# Side-chain choices for an antibody Fv against a NifU domain

The surface covered by this antibody Fv was a largely helical patch, with hydrophobic side chains lying close to a tyrosine and an aspartate. It belongs to the NIF system FeS cluster assembly NifU C-terminal domain-containing protein from the Bacteroidota/Chlorobiota group. Every structure and change in binding here was computed, not measured.

Target sequence: MSENVSMTAAKDPGLRVQVEAALDTLRPYLEADGGSVRLVEITEEMVVELELLGACETCPMSSMTLRAGIEQAVKRSVPQINRVEAVNV

Starting Fv: VH: EVQLVQSGAEVKKPGSSVKVSCKASGGTYTVLIDSWVRQAPGQGLEWMGGIISPLEMINYAQKFQGRVTITADESTSTAYMELSSLRSEDTAVYYCARRFQQGDVTQYSWGQGTLVTVSS VL: NFMLTQPHSVSESPGKTVTISCTRSSGSIGSHYVYWYQQRPGSAPTTVIYLNDERPSGVPDRFSGSIDSSSNSASLTISGLKTEDEADYYCQSGVAPLTPPVFGGGTKLTVL

Modelled complex:
């Protein structure tokens, strides 16, 4: 059995590496404000599920704005991603 | 060390607008956060809004929502704050407060302040 | 919405230690990071503490910050007071744009 690693599987280890690299470009900006994010998983629907940490986790309005900004940055680097969600807010 | 220089003092009439600039210089750095704070005469500090440009994330204090616009121009390393529909109670010193990454160090810098006087 | 309450003024002698409190009215002080600013008369503020207890480069180690969940407050402690420490001090909870910040009312420190 074979699958197209880049197109069909949320379990693709290369996809997680690419998403982590995209998140790493954002972490200096988040950490400067006392926040952070953790990559939880990438679903089969190509949804990146994040845990928001520190200053990022405590306000629903801030998390909505932050989610949208992270989503745009991730999609620029990893176009296969459909959206980004925060699972702990 | 990054230095912040703001535009000069302004005298404005009620109903007009003001745009204050804040230019950063001093070596190689990454701008992390641009924030604006004001201080009325004899009063404390009051946050107006802030921006993280790479995330397109902007947040304004509710009090100023609809009257304030904060922008940044990376090509000139300059942030701007524009306040419209000025009133006498907008008389204050306006500060930029910017955070930078330089090497492994985060720097927290304030501009020198810009006095805006609103009077008829 | 919450407020941060600081004493209006504090005073202490050179060489002594002072603590300036910053008490949060509702919700936990630990929900957001606290920052402290020093403002000398006629000057812009400078940051002396960030992320509750960290010092920017160039800030002497006699400045320290702390959080006390039982009193729901943050504190700025200045040991070995010098006359140059005479200033207004402001606490701030949160930092935009992630967390809309709230400033304390400020504390005038007099070094006698």
């Amino acid at each position: 059995m074979s699958e197209n690693v880049s197109m069909t599987a949320a379990k693709d280890p290369g996809l997680r590496v690419q998403v982590e690299a995209a998140l790493d470009t954002l972490r200096p900006y988040l950490e400067a404000d006392g926040g952070s994010v953790r990559l939880v998983e990438i679903t089969e629907e190509m949804v990146v599920e994040l845990e928001l940490l520190g200053a990022c986790e405590t306000c629903p309005m801030s998390s909505m704005t932050l989610r949208a900004g992270i989503e745009q940055a991730v999609k620029r680097s990893v176009p296969q991603i459909n959206r980004v969600e925060a699972v702990n807010v | 060390e990054v230095q912040l220089v703001q535009s000069g003092a302004e005298v404005k009439k009620p109903g007009s607008s003001v745009k204050v600039s804040c230019k950063a210089s001093g070596g190689t750095y990454t701008v992390l956060i641009d924030s604006w704070v004001r201080q009325a005469p004899g009063q404390g500090l009051e946050w107006m809004g802030g921006i993280i440009s790479p995330l397109e994330m902007i947040n304004y204090a509710q009090k100023f929502q609809g009257r304030v616009t904060i922008t940044a121009d990376e090509s000139t390393s300059t942030a701007y704050m524009e306040l419209s529909s000025l009133r006498s109670e907008d008389t204050a010193v306006y500060y930029c407060a910017r955070r930078f990454q330089q090497g492994d160090v985060t720097q927290y810098s304030w501009g020198q302040g810009t006095l805006v006087t609103v009077s008829s | 919405n919450f407020m941060l309450t600081q004493p209006h003024s504090v005073s202490e002698s050179p060489g002594k230690t002072v603590t300036i409190s910053c008490t949060r009215s509702s919700g936990s002080i630990g929900s957001h990071y606290v920052y402290w600013y020093q403002q000398r008369p006629g000057s812009a503020p400078t940051t002396v503490i960030y992320l509750n207890d960290e010092r920017p480069s160039g800030v002497p180690d006699r400045f320290s910050g702390s959080i006390d969940s039982s009193s729901n407050s943050a504190s700025l402690t200045i040991s070995g007071l010098k006359t140059e420490d005479e200033a207004d001090y402001y606490c701030q909870s949160g930092v935009a744009p992630l967390t809309p910040p709230v400033f304390g009312g400020g504390t005038k420190l007099t070094v006698l």

Binder residues carry a VH or VL prefix, and all other residues belong to the target. Numbering runs sequentially along each chain and follows no antibody scheme. Each step was made from, and compared with, the best design so far, called the incumbent.

## 1. VH L55Q + VL P97N

VH L55Q + VL P97N was predicted to bind worse than the starting Fv. VH Leu55, in CDR-H2, had rested against Leu26 and Gly69, while VL Pro97, in CDR-L3, only grazed Ser62. The variant could not be placed reliably. A polar amide may suit that hydrophobic spot poorly, but losing the proline could also have mattered.

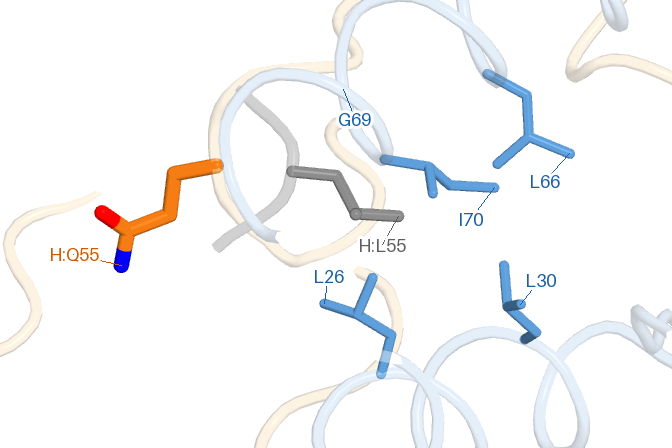
VH L55Q laid onto the earlier pose, with the old side chain gray, the new one orange, and target Leu26, Leu30, Leu66, Gly69 and Ile70 blue. Dashes in these pictures mark polar contacts in a single prediction; the description keeps to bonds found in a majority of the models.

## 2. VL P100M

VL P100M left predicted binding about the same and was not kept. The CDR-L3 proline had brushed Ser62, and methionine found no lasting contact, so its longer side chain apparently had nothing to bury itself against.

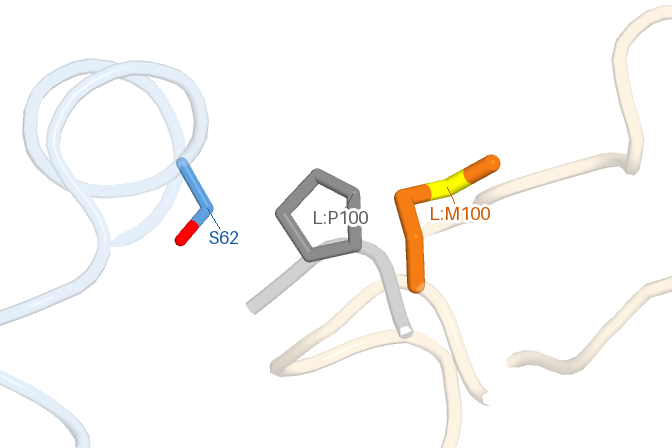
VL P100M beside target Ser62.

## 3. VH P54W + VL L51A

With VH P54W + VL L51A, the Fv was predicted to bind about as well as the incumbent, which stayed. VH Pro54 had touched Tyr29. Tryptophan added Leu26 and Ala73, a hydrogen bond to Tyr29 and a backbone hydrogen bond to Arg76. Neither residue at VL position 51, in CDR-L2, held a contact. The pose shifted and VH Leu32 lost Ala32, so the gains may have been offset elsewhere.

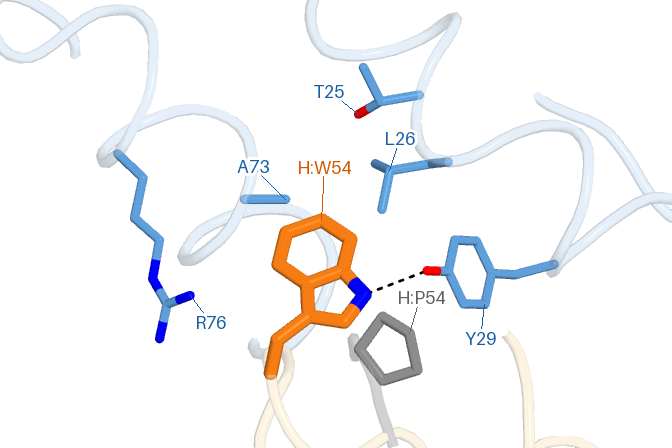
VH P54W with target Leu26, Tyr29, Ala73 and Arg76.

## 4. VH P54K + VL L51R

VH P54K + VL L51R was predicted to bind better and became the incumbent. VH Lys54 reached Leu26 as well as Tyr29, plausibly using the hydrocarbon stretch of its side chain. VL Arg51 came just within reach of Glu31, an opposite charge. In CDR-L1, VL His32 gained a hydrogen bond to Asp33 and VL Tyr33 met Ala32, which VH Leu32 released. The two mutations' contributions could not be separated here.

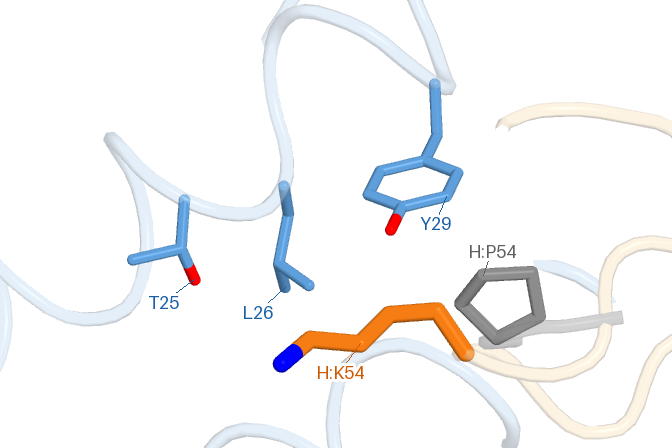
VH P54K with target Thr25, Leu26 and Tyr29.

## 5. VH L55R + VL V95N

Predicted binding was far worse with VH L55R + VL V95N. VH Leu55 had covered Leu26, Gly69 and Ile70, and VL Val95, in CDR-L3, had sat against Ala32 and Asp33. No dependable pose emerged for the variant. Burying charged or polar groups in place of hydrocarbon was probably costly, though either mutation could have been responsible.

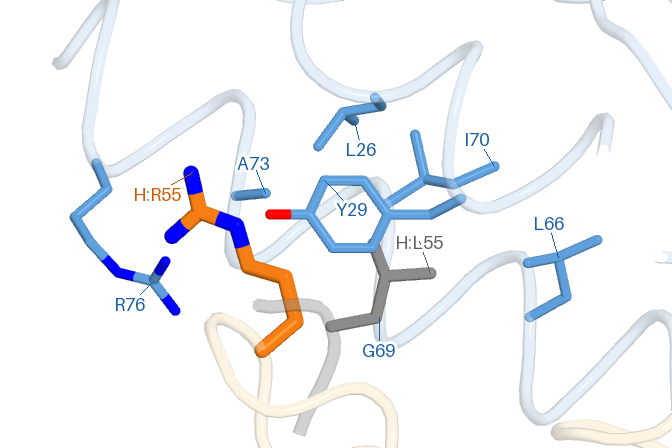
VH L55R laid onto the earlier pose, among target residues including Leu26, Gly69 and Ile70.

## 6. VL A96G

The single mutation VL A96G was predicted to bind better and was carried forward. Alanine had made no stable contact from this CDR-L3 position, whereas the glycine backbone hydrogen-bonded to Asp33. Glycine allows backbone angles that other residues resist, which may have let the loop face the aspartate. In CDR-H1, VH Thr30 settled on Tyr29, and VH Leu32 and VH Ile33 on Ala32. In exchange, VL His32 left Asp33 and VH Met57 left Thr65.

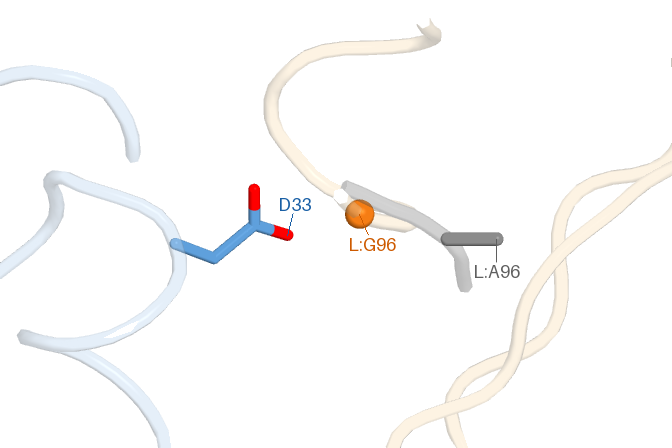
VL A96G next to target Asp33.

## 7. VH L32I + VH L55I

The pair VH L32I + VH L55I was predicted to bind worse. VH Leu32 had spanned Pro28, Tyr29 and Ala32, but isoleucine kept only Tyr29. VH Ile55 retained Leu26 while trading Leu30 and Ile70 for Gly69. Isoleucine is similarly hydrophobic but branches nearer the backbone, so shape was the likely problem at one or both sites.

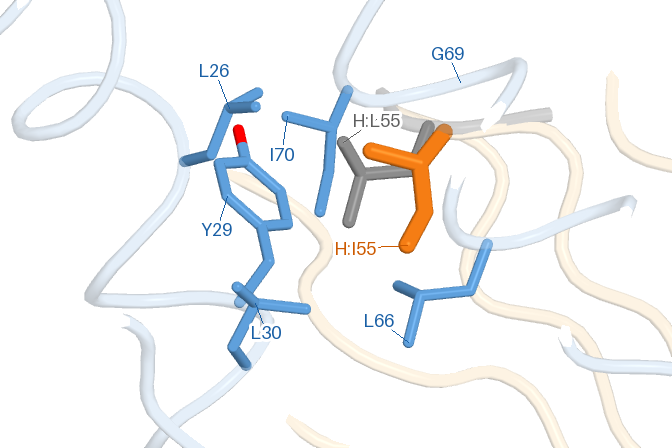
VH L55I with target Leu26, Leu30, Gly69 and Ile70.

## 8. VH L32I

On its own, VH L32I was also predicted to bind worse. Isoleucine held Pro28 and Tyr29 but missed Ala32, suggesting that leucine's more distant branch fitted this helix face better. This mutation was therefore enough to do harm, which left the separate effect of VH L55I unresolved.

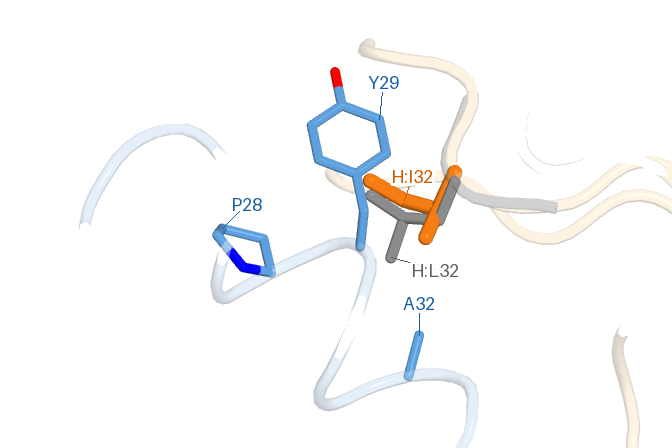
VH L32I with target Pro28, Tyr29 and Ala32.

## 9. VH T30V + VL G96A

Combining VH T30V + VL G96A gave worse predicted binding. VH Val30 only skimmed Tyr29, where threonine had packed, and VL Ala96 lost the backbone hydrogen bond to Asp33. VH Leu32 and VH Ile33 both slipped off Ala32. Gains elsewhere, including a salt bridge from VH Glu56 to Arg76, did not compensate. Much of this reversed step 6, pointing to the lost glycine without clearing the valine.

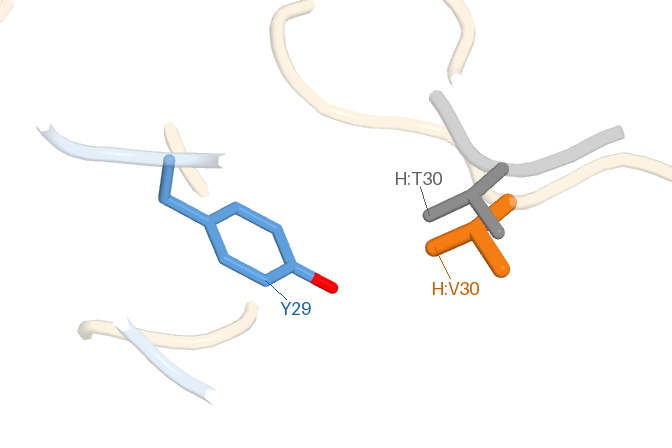
VH T30V beside target Tyr29.

## 10. VH M57L + VH Q101L

The Fv carrying VH M57L + VH Q101L was predicted to bind better and took over as incumbent. In CDR-H2, VH Leu57 kept methionine's contacts with Met61 and Leu66 and added Thr65. In CDR-H3, VH Leu101 lay against Pro28, which glutamine had hardly reached. Both plausibly improved nonpolar packing, but neither was tested alone.

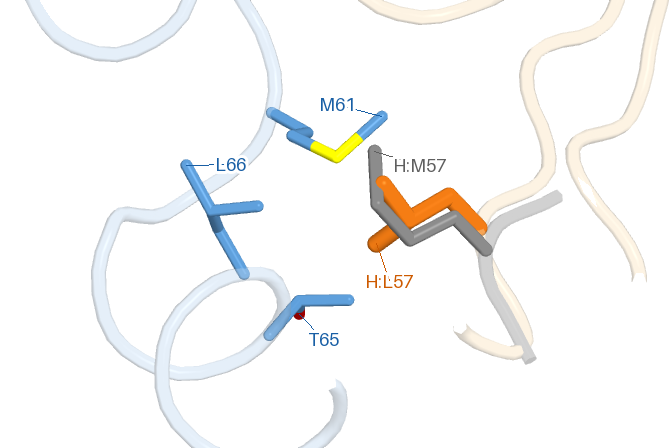
VH M57L with target Met61, Thr65 and Leu66.

## 11. VH N59K + VL P97H

VH N59K + VL P97H was predicted to bind far worse. VH Lys59 lost asparagine's faint contact with Pro60. VL His97 pressed against Leu30 and Asp33, where proline had merely brushed Asp33 and Met61. The pose moved, and CDR-H1 lost contacts with Tyr29 and Ala32. Accommodating the histidine may have displaced VH, although the lysine could have contributed.

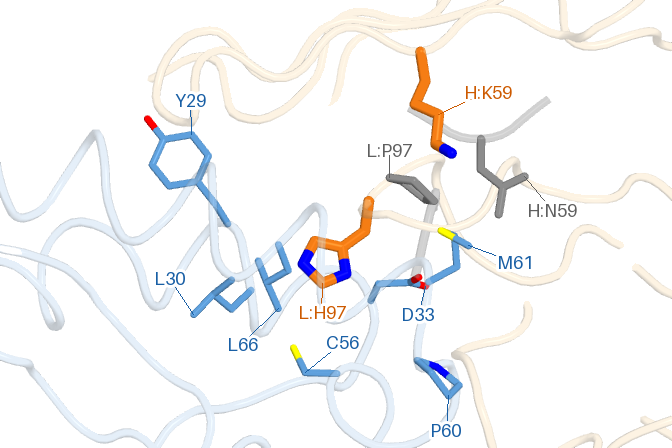
VL P97H + VH N59K with target Leu30, Asp33, Pro60 and Met61.

## 12. VH I58T + VL P97F

Far worse binding was also predicted for VH I58T + VL P97F. VH position 58 stayed at the fringe of Met61, while VL Phe97 packed against Met61 and made a backbone hydrogen bond to Asp33. Despite new CDR-H2 contacts, VH Thr30 left Tyr29, and VH Ile33 and VH Ile52 left Asp33. Proline's rigidity may have helped shape CDR-L3, but every replacement for VL Pro97 came with a second mutation.

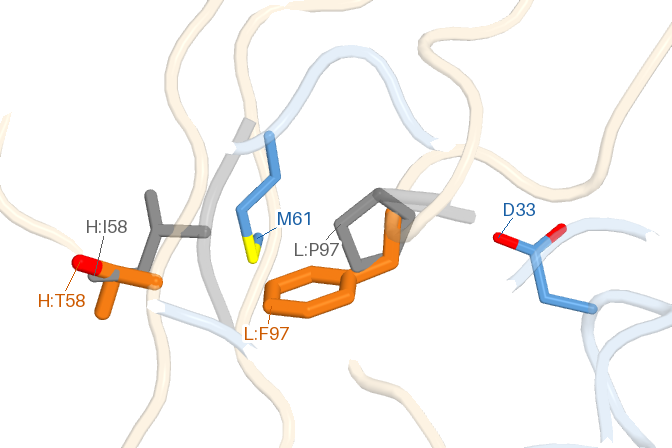
VL P97F + VH I58T with target Asp33 and Met61.

## 13. VH I58H + VL V95N

After VH I58H + VL V95N, the Fv was predicted to bind far worse. VH His58 lost the marginal contact with Met61. VL Asn95 gave up valine's place on Asp33 for Cys59 and a backbone hydrogen bond to Ser62. The pose shifted, costing CDR-H1 contacts with Pro28, Tyr29 and Ala32. Together with step 5, this cast suspicion on the polar asparagine without isolating it.

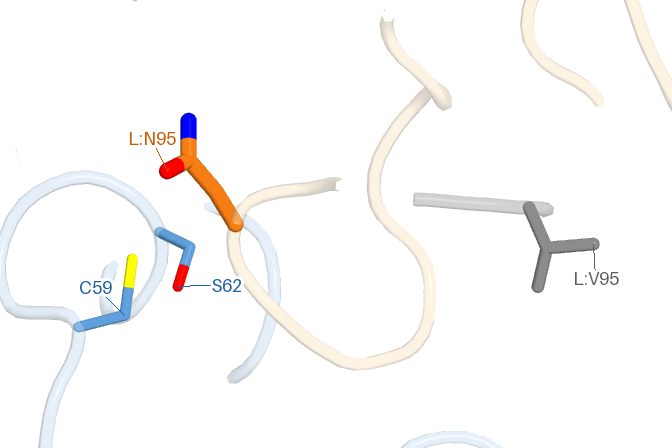
VL V95N with target Cys59 and Ser62, the old binder laid onto the new pose.

## 14. VH V31I

VH V31I made no appreciable difference to predicted binding, and the incumbent stood. Valine and isoleucine both barely reached Tyr29, consistent with a CDR-H1 position on the rim of the interface.

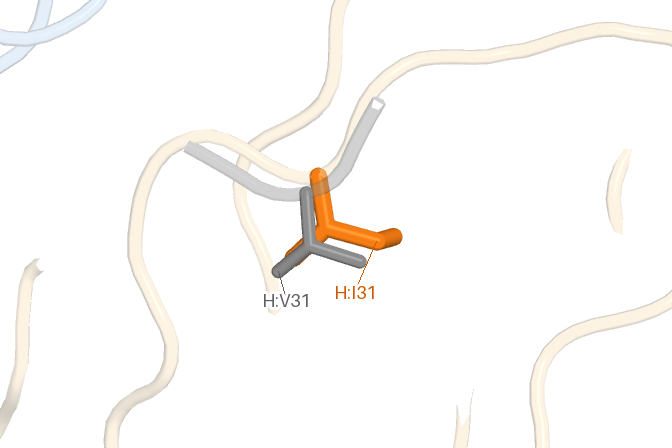
VH V31I, with no target residue close enough to be drawn.

## 15. VH K54F + VL L98Y

The aromatic pair VH K54F + VL L98Y was predicted to bind worse. VH Phe54 kept Leu26 and Tyr29, adding Ala73 and a backbone hydrogen bond to Arg76. In CDR-L3, VL Leu98 had touched Asp33, Cys59 and Met61, with its backbone bonded to Asp33. Tyrosine instead hydrogen-bonded to the Leu30 backbone and lay among Leu30, Asp33, Ala55, Cys56 and Leu66. VH Ile33 and VH Ile52 lost Asp33 and VH Leu55 lost Leu26, so the added bulk may have disturbed neighboring packing.

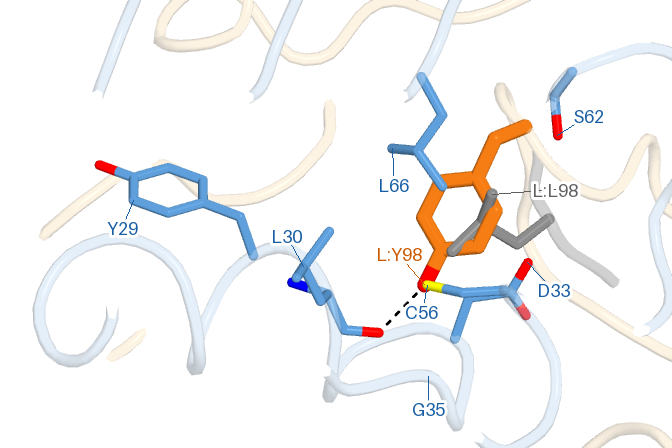
VL L98Y with target Leu30, Asp33, Cys56 and Leu66.

## 16. VH L32I + VH K54P

For VH L32I + VH K54P, predicted binding was far worse. VH Ile32 lost Pro28 and Ala32, and VH Pro54 lost Leu26 despite gaining a backbone hydrogen bond to Arg76. VH Leu101 also came off Pro28. The drop exceeded that of VH L32I alone, suggesting that the lysine mattered, though step 8 used an earlier incumbent.

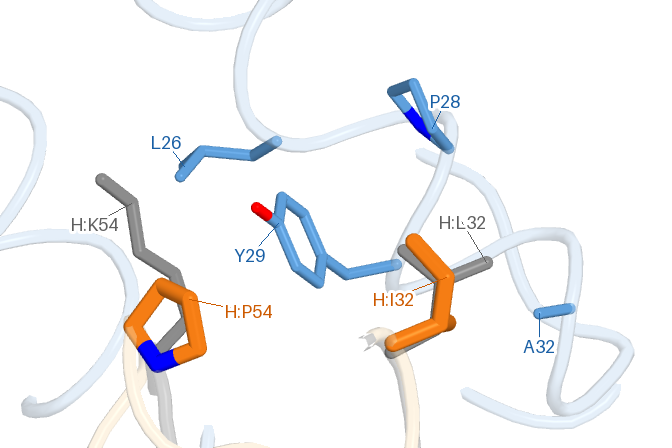
VH L32I + VH K54P with target Leu26, Pro28, Tyr29 and Ala32.

## 17. VL G96K

VL G96K was predicted to bind far worse. Lysine contacted Ala55 and hydrogen-bonded to its backbone, but glycine's bond to Asp33 disappeared. As the pose shifted, VH Ile33 and VH Ile52 lost Asp33 too, and VH Leu32 lost Ala32. Since alanine also lacked the Asp33 bond, this loop conformation seemed to depend on having no side chain here.

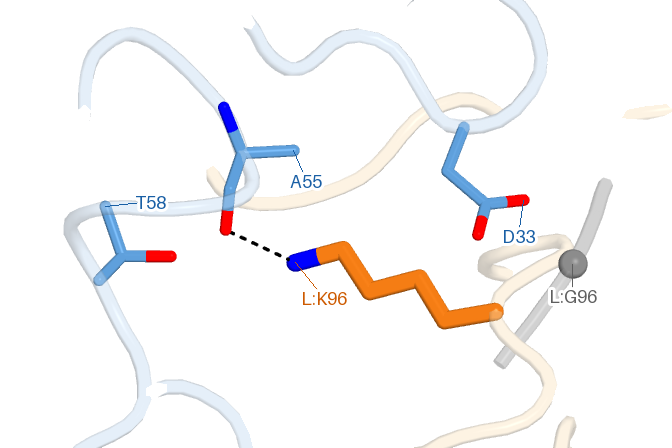
VL G96K with target Asp33, Ala55 and Thr58.

## 18. VH V31W + VL Y33L

VH V31W + VL Y33L was predicted to bind about as well as the incumbent and was not adopted. Even tryptophan at VH position 31 only grazed Tyr29. VL Leu33 lost tyrosine's contact with Gly34, and VH Leu101 left Pro28. The contacts did not explain why these losses went unpenalized.

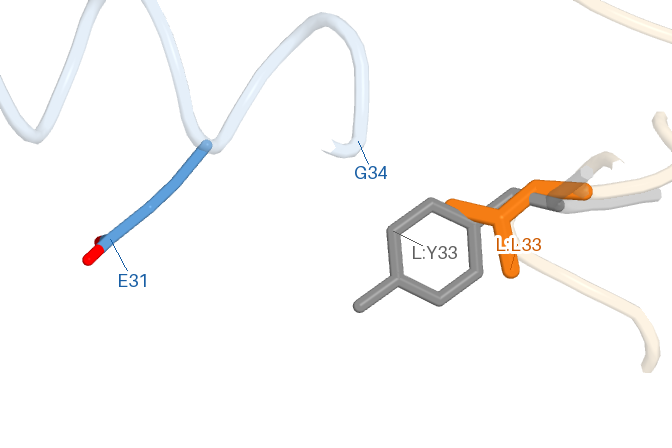
VL Y33L with target Glu31 and Gly34.

## The best design and what the predictions favored

The best design came from step 10 and was predicted to bind far better than the start. It carried VH P54K + M57L + Q101L and VL L51R + A96G.

Final Fv: VH: EVQLVQSGAEVKKPGSSVKVSCKASGGTYTVLIDSWVRQAPGQGLEWMGGIISKLELINYAQKFQGRVTITADESTSTAYMELSSLRSEDTAVYYCARRFLQGDVTQYSWGQGTLVTVSS VL: NFMLTQPHSVSESPGKTVTISCTRSSGSIGSHYVYWYQQRPGSAPTTVIYRNDERPSGVPDRFSGSIDSSSNSASLTISGLKTEDEADYYCQSGVGPLTPPVFGGGTKLTVL

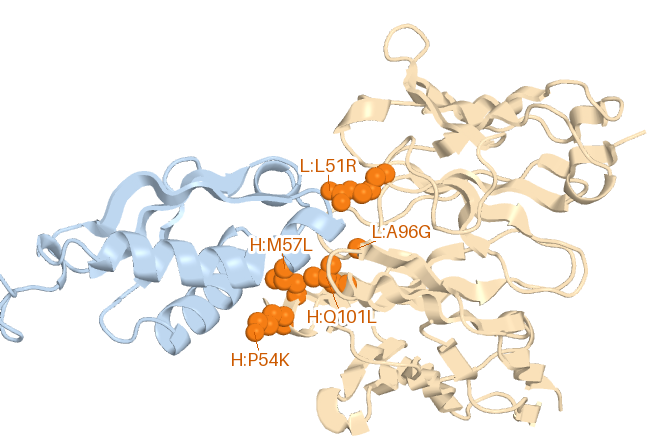
The final complex, with the target pale blue, the binder pale orange and side chains that differ from the start as orange spheres.

The confidently modelled interface centered on Tyr29 and Asp33. Around Tyr29 sat VH Thr30, VH Leu32, VH Ile52 and VH Lys54. The predictions clearly favored leucine over isoleucine at VH position 32 and, less directly, a long, flexible lysine at VH position 54.

At Asp33, they favored backbone hydrogen bonds from VL Gly96, VL Leu98 and VL Thr99, plus one from the threonine side chain, with aliphatic packing from VH Ile33, VH Ile52 and VL Val95. The glycine had the strongest support, while the case for keeping VL Val95, VL Pro97 and VL Leu98 rested on paired mutations.

On the neighboring hydrophobic surface, paired mutations favored leucines: VH Leu55 against Leu26, Leu30 and Ile70, VH Leu57 against Met61, Thr65 and Leu66, and less certainly VH Leu101 against Pro28. VH position 31 and VL positions 33 and 100 tolerated the replacements tried.

The predictions argued against polar or charged residues at VH position 55, a side chain at VL position 96, and bulky rings at VL positions 97 and 98. New contacts were generally a poor trade when they loosened the hold on Tyr29 and Asp33.